The target is a bacterial protein containing a DUF4304 domain. Its site is a stretch of β-sheet and the surrounding loops, where aromatic and aliphatic side chains lie among charged ones.

Target sequence: MQPRELCEKAWQEIASHFPDFKVTKKGQNLKKISKNKDLTFEILFQASRHNYSCSAEFSVHFSIHSKSMAKANINNGFIYGGELESLIDRGRIFRWFPLTGASYQHSVNEIIELLEKYILPICENFEDTKTNIQNILNGDAKSIDLFYYIYFLMEKIVLNNI

The starting design is an 88-residue helical minibinder: MSEEDERYMRRKLANAIEDYEYAQEIYESGRYDPEELRSILELQLTLANMAKHELERINVGGDPIIEELIEQFEEVQDKVRELLRRVQ

Backbone model:
């Protein structure tokens, strides 16, 4: 199997565990739109430039963008993101997931576990605007990035009602 | 800018440059699927945007090292956009 085809097989297998994400580009791009339609949660897979006939590997990236923040020219809508292992480890490391031989299923399973454990909860934290407003009013923001996004929404609501 | 953050972002930049050079080699070979090459180049633009946004987020007070890195990512993106225009 060609290295690109092996990557695409792994990407589609990973995507099958995340039914709320729309899959494009043969599994390379996983996108979920938030309930309020303002946020795009995106998981991106990047095939290694060093892939060849018996070697395949890829890296995993995550991002959150806001359409309303983009329209307001705030950071092009970027709220949060980076390489999966850096977001988890905070050690600022690059990780390539191998797909050759026994490594294939190990890598696929590990990525599914990491996405479920660390990324999906981040997405859920951004979903409930009413709860998030209440948490901020009680001094209990879950992250600085979430705080700034909710604060932006609160200011926008106030300005639109005046 | 911390030494660890600078080393990390310089490695991201080196990877971005090498990713572009790889895409240029594919283009020059003349043996590529245009949709696949376009997808590679579009991903390069997205990753560079994320890197620039990370840099902008930590650029309190206008650190000249951070501003240099942002400019270098922009230069890579300019090359990527130029190549995208050549891909069918």
């Amino acid at each position: 199997m060609q290295p690109r085809e092996l990557c695409e097989k792994a990407w589609q297998e990973i995507a099958s565990h995340f039914p709320d994400f729309k899959v494009t580009k043969k599994g390379q791009n996983l996108k979920k739109i938030s309930k309020n339609k303002d946020l795009t949660f995106e998981i991106l897979f990047q095939a290694s430039r060093h892939n060849y006939s018996c070697s395949a590997e890829f890296s995993v990236h995550f991002s959150i963008h806001s359409k309303s923040m983009a329209k307001a020219n705030i950071n092009n809508g970027f709220i949060y993101g980076g390489e999966l292992e850096s977001l988890i480890d905070r050690g600022r490391i690059f990780r390539w997931f191998p797909l050759t031989g026994a490594s294939y299923q190990h890598s696929v399973n590990e990525i599914i576990e990491l996405l479920e454990k660390y990324i999906l909860p981040i997405c859920e934290n951004f979903e409930d605007t009413k709860t998030n407003i209440q948490n901020i009013l009680n001094g209990d923001a879950k992250s600085i990035d979430l705080f700034y996004y909710i604060y932006f929404l609160m200011e926008k609501i106030v300005l639109n009602n005046i | 800018m911390s030494e660890e953050d600078e080393r990390y972002m310089r490695r991201k930049l080196a990877n971005a440059i090498e990713d572009y050079e790889y895409a240029q080699e594919i283009y020059e070979s003349g043996r590529y699927d245009p949709e696949e090459l376009r997808s590679i180049l579009e991903l390069q633009l997205t990753l560079a945007n994320m890197a620039k946004h990370e840099l902008e987020r930590i650029n309190v007070g206008g650190d000249p090292i951070i501003e240099e890195l942002i400019e270098q990512f922009e230069e890579v993106q300019d090359k990527v956009r130029e190549l995208l225009r050549r891909v069918q």

All structures and binding outcomes here come from computation, and none has been measured. Each variant is built on the best design so far and compared with it.

D5N with K12F is predicted to be a large setback. In the binder's first helix, D5 originally forms a salt bridge with target R92, and K12 lies against target F94. The variant cannot be placed reliably, so its contacts are unknown, and neither mutation can be blamed alone.

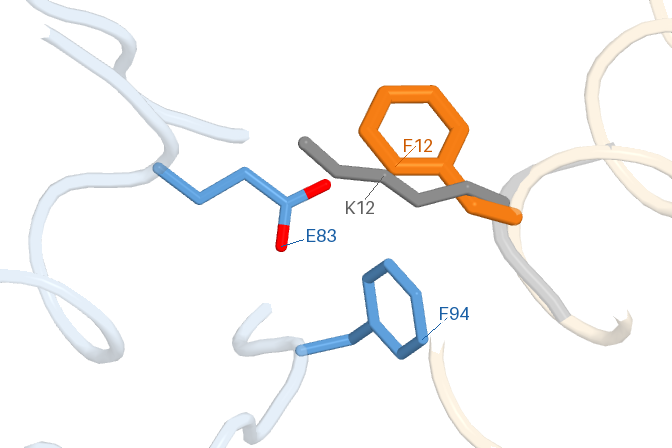
K12F near target E83 and F94, overlaid on the earlier pose, with the old side chain gray, the new one orange and target residues blue. Dashes in these pictures mark polar contacts in a single prediction; the text goes by what most predictions agree on, which may be fewer bonds.

After R11W and L47T, the modelled interface is plausibly less stable. Tryptophan rests on target F94 as arginine did, but in the second helix, threonine gives up leucine's packing against target H61 and only grazes L44 and Q46. Binder D19 also loses its hydrogen bond to target Q46. Poorer coverage of the sheet may contribute.

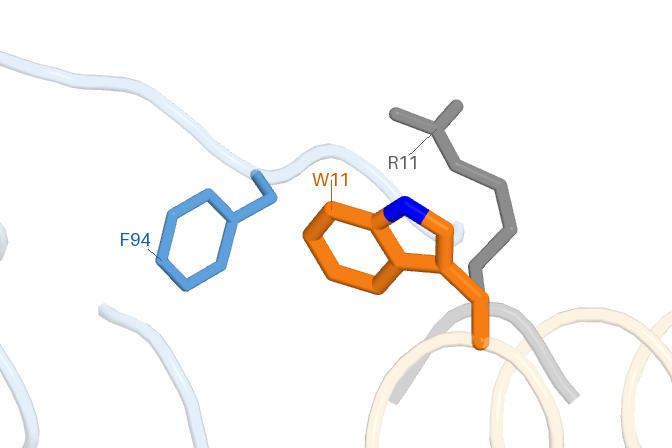
R11W beside target F94.

Together, R11K and K12F severely compromise predicted affinity. Both original side chains lean on target F94, and no dependable binding arrangement emerges without them. K12F now features in two large losses, which casts suspicion on it without isolating it.

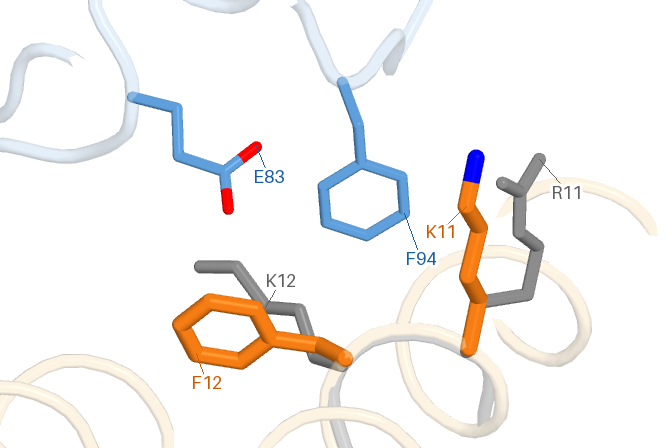
R11K and K12F near target E83 and F94, overlaid on the earlier pose.

L43A comes out as a neutral change in the prediction. Leucine packs against target L44 and Q46, whereas alanine just brushes Q28 and L44. Binder T46, L47 and M50 pick up packing on the sheet, which may compensate. The starting design stays in place.

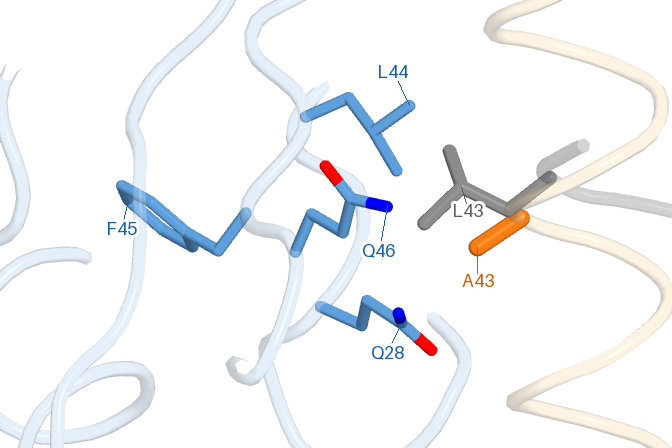
L43A with target Q28, L44, F45 and Q46.

With R11V, the computed interface is plausibly as stable as before. Valine makes no lasting target contact, so arginine's packing on target F94 appears dispensable. The mutation is not kept.

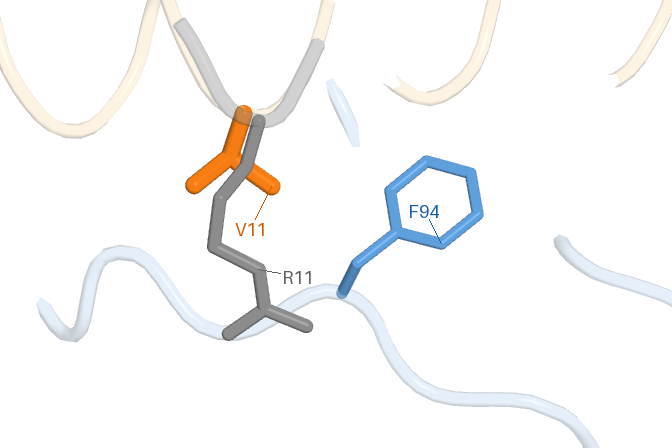
R11V and target F94.

The pair L43T and V80N boosts predicted affinity. Threonine only skims target L44, where leucine packed on L44 and Q46, and binder position 80, in the third helix, has no steady target contact before or after. The binder shifts, however: its E4, D5 and Y8 now pack on target F94, I93 and E83, respectively. Binder D5 and Y8 leave target R92, and binder R11 leaves target F94. The new seating may explain the gain, though neither mutation can take sole credit. Both are carried forward.

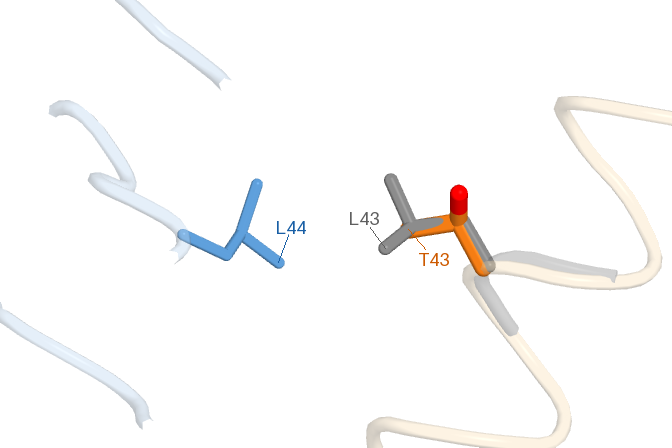
L43T beside target L44, with the old binder overlaid on the new pose.

For E4Q, the prediction is a neutral change. Glutamine lies against target F94 just as glutamate does, suggesting that this contact needs no charge. Some contacts elsewhere lapse, including the hydrogen bond from binder R11 to target H50, and E4 is retained.

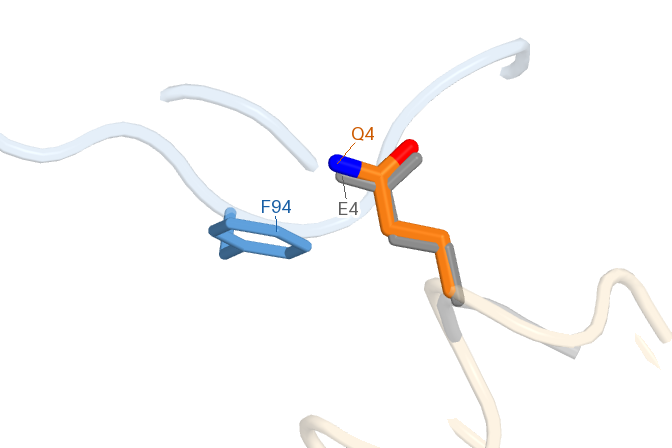
E4Q next to target F94.

Following Y8N and L45E, the modelled interface is plausibly much less stable. Tyrosine hydrogen-bonds to target E83 and nestles against E83, F94 and W96, while asparagine keeps only F94. Binder E4, D5 and M9 lose their packing too. Binder position 45 grazes target N76 either way, so losing the ring is the likelier cause.

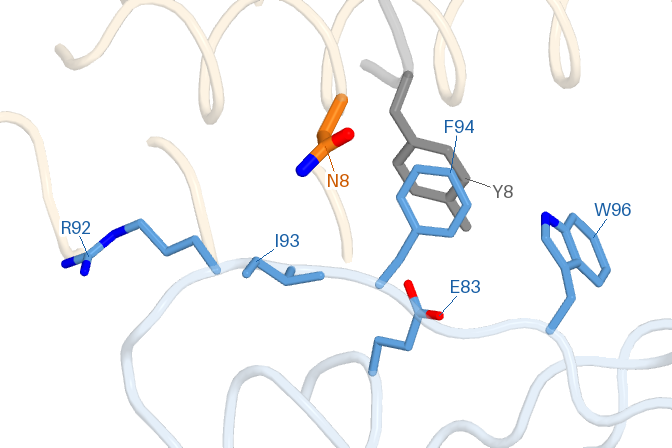
Y8N among target E83, R92, I93, F94 and W96.

The D5T mutation leaves predicted affinity about where it was and is not adopted. Both side chains pack on target I93. With the salt bridge to target R92 already absent in this pose, the negative charge seems to add little.

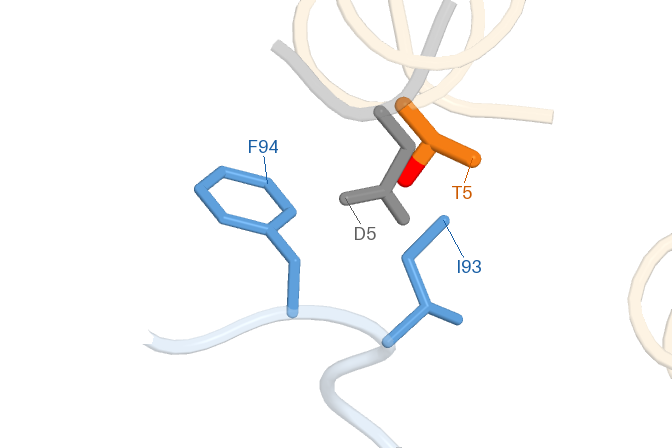
D5T with target I93 and F94.

R11Y with E56F is a computed setback. Binder position 11 trades a hydrogen bond to target H50 for packing on F94, and the new F56 brushes target N75, where glutamate had no steady partner. The binder moves, returning its D5 and Y8 to target R92 at the expense of their packing on I93 and E83. This resembles the starting arrangement and may undo the earlier gain.

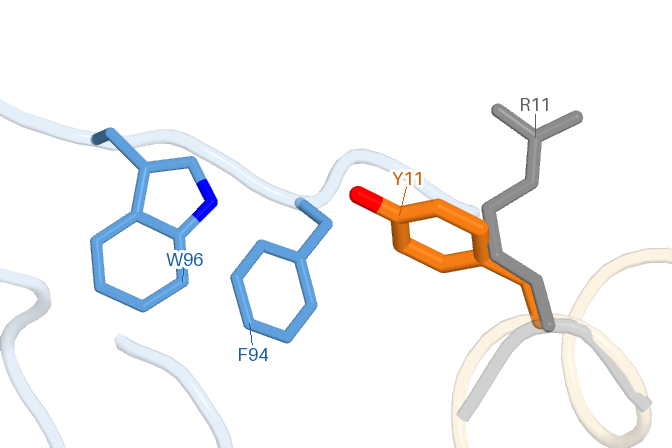
R11Y near target F94 and W96, with the old binder overlaid on the new pose.

After T43Y, the predicted interface is plausibly about as stable. Tyrosine packs on target L44, which threonine hardly reaches, but binder L47 loses contact with target H61, among other changes. Gains and losses may cancel, and T43 stays.

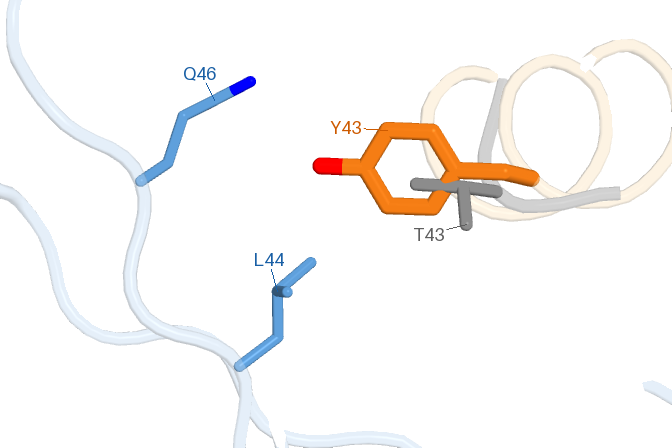
T43Y beside target L44 and Q46.

Combining Y8D and M9R sharply reduces expected affinity. The mutations remove the tyrosine that meets target E83, F94 and W96 and the methionine that rests on I93. Charged replacements could suit this largely hydrophobic patch poorly, especially an aspartate near target E83, but the variant's placement is too uncertain to tell.

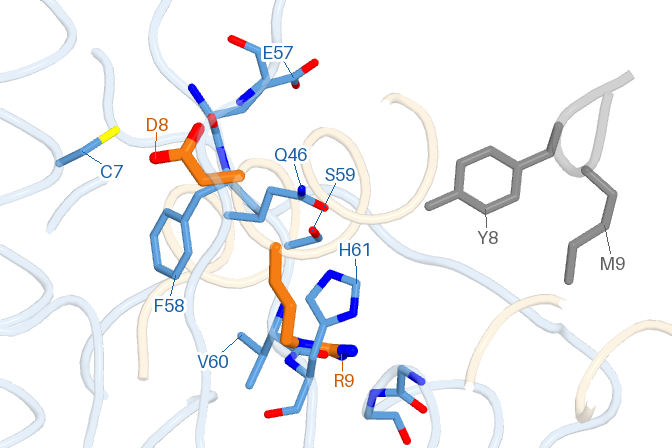
Y8D and M9R overlaid on the earlier pose, with target residues including Q46, H61 and E83.

L47Y is a predicted improvement. Leucine packs against target L44 and H61, and tyrosine keeps both while also reaching Q46. The broad ring probably covers this part of the sheet better, enough to outweigh the hydrogen bonds lost elsewhere to target H50, K25 and S86. L47Y joins L43T and V80N in the best design so far.

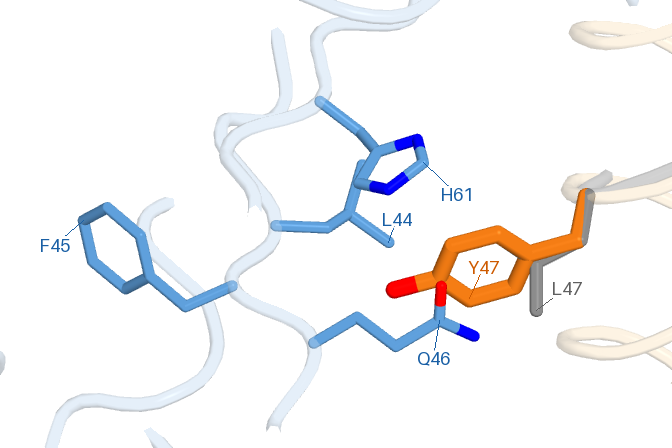
L47Y with target L44, F45, Q46 and H61.

With Y8F and K12R, the computed interface is plausibly far less stable. Phenylalanine lacks the hydroxyl that can hydrogen-bond to target E83, and it also loses packing on E83 and W96, keeping only F94. Arginine finds no steady partner, whereas lysine formed a salt bridge with target E83. Both substitutions look conservative, yet together they release the first helix's hold on that glutamate, which probably explains the loss.

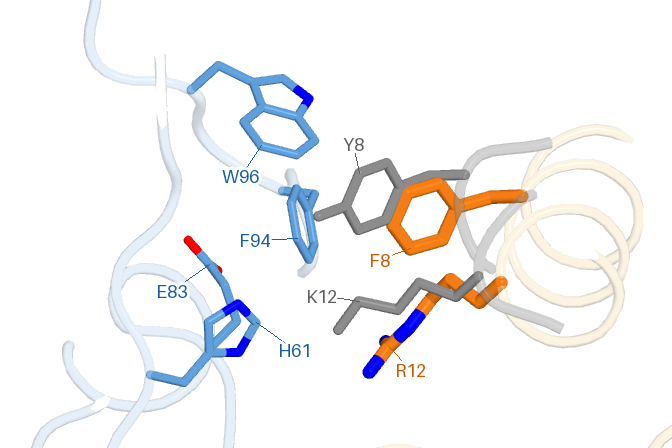
Y8F and K12R near target H61, E83, F94 and W96.

The N15Q mutation greatly compromises predicted affinity. Asparagine simply packs on target R49, while the longer glutamine packs on S48 and R49 and hydrogen-bonds to the backbone of A47 and R49. Locally that looks attractive, but binder E4 loses its packing on target F94, and binder D5 and M9 come off target I93. The new bonds may come at the cost of how the rest of the helix sits.

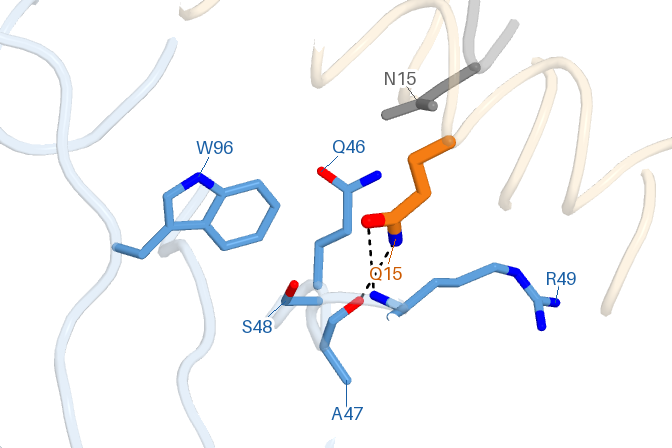
N15Q alongside target A47, S48 and R49.

For E54K, the prediction is a major setback. Glutamate packs on target G82, E83 and S86 and hydrogen-bonds to the E83 backbone, despite the nearby like charge. Lysine gains a salt bridge with target E83 and packs on S86 and I93, but gives up the backbone bond, while binder Y47 loses target L44. The glutamate's fit and ability to accept a hydrogen bond apparently matter more than matching charges.

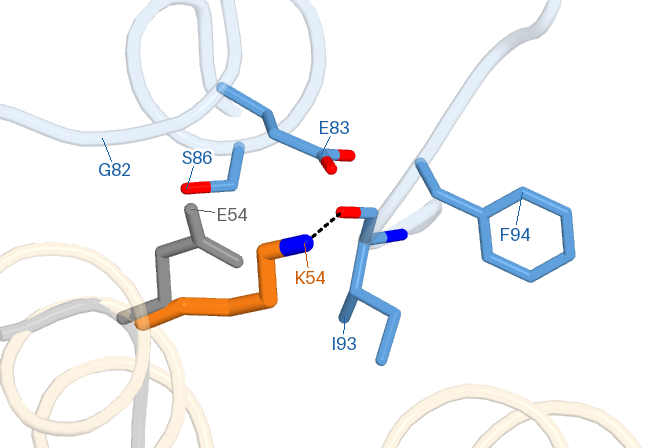
E54K among target G82, E83, S86 and I93.

The best design overall carries L43T, L47Y and V80N. It is predicted to bind far better than the start, with a confidently modelled interface.

Final sequence: MSEEDERYMRRKLANAIEDYEYAQEIYESGRYDPEELRSILETQLTYANMAKHELERINVGGDPIIEELIEQFEEVQDKNRELLRRVQ

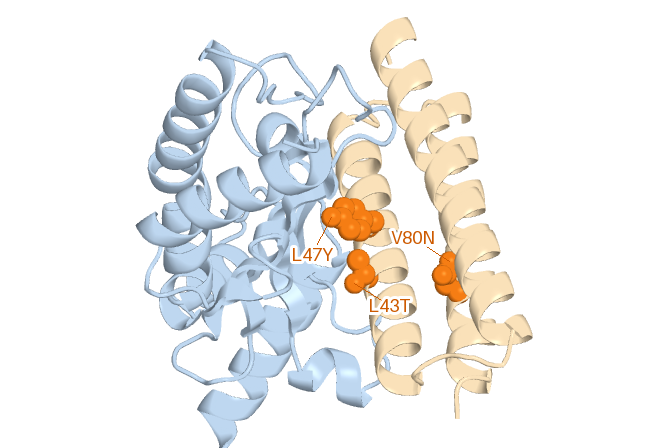
The final complex, with the target pale blue, the binder pale orange and the L43T, L47Y and V80N side chains as orange spheres.

The predictions favor a binder that engages target E83 from two helices. On the binder, that means a tyrosine at 8 to hydrogen-bond with it while packing on target F94 and W96, a lysine at 12 for the salt bridge, and a glutamate at 54 for the backbone hydrogen bond. They also favor tyrosine at binder position 47, spread across target L44, Q46 and H61, and a compact asparagine at 15 against target R49.

Other modelled contacts are untested by mutation: binder E18 and D19 pair with target R49, and binder M50 and H53 cover the region around target F78 and G81. Binder positions 4, 5, 11 and 43 tolerate the single substitutions tried.

The predictions argue against lengthening binder N15 to glutamine or reversing the charge of E54. They also disfavor replacing binder Y8 or K12 and shrinking position 47, although that evidence comes from paired mutations. Above all, they favor keeping the first helix seated on target I93 and F94 and preserving the contacts to E83 over adding a local hydrogen bond or salt bridge that disturbs them.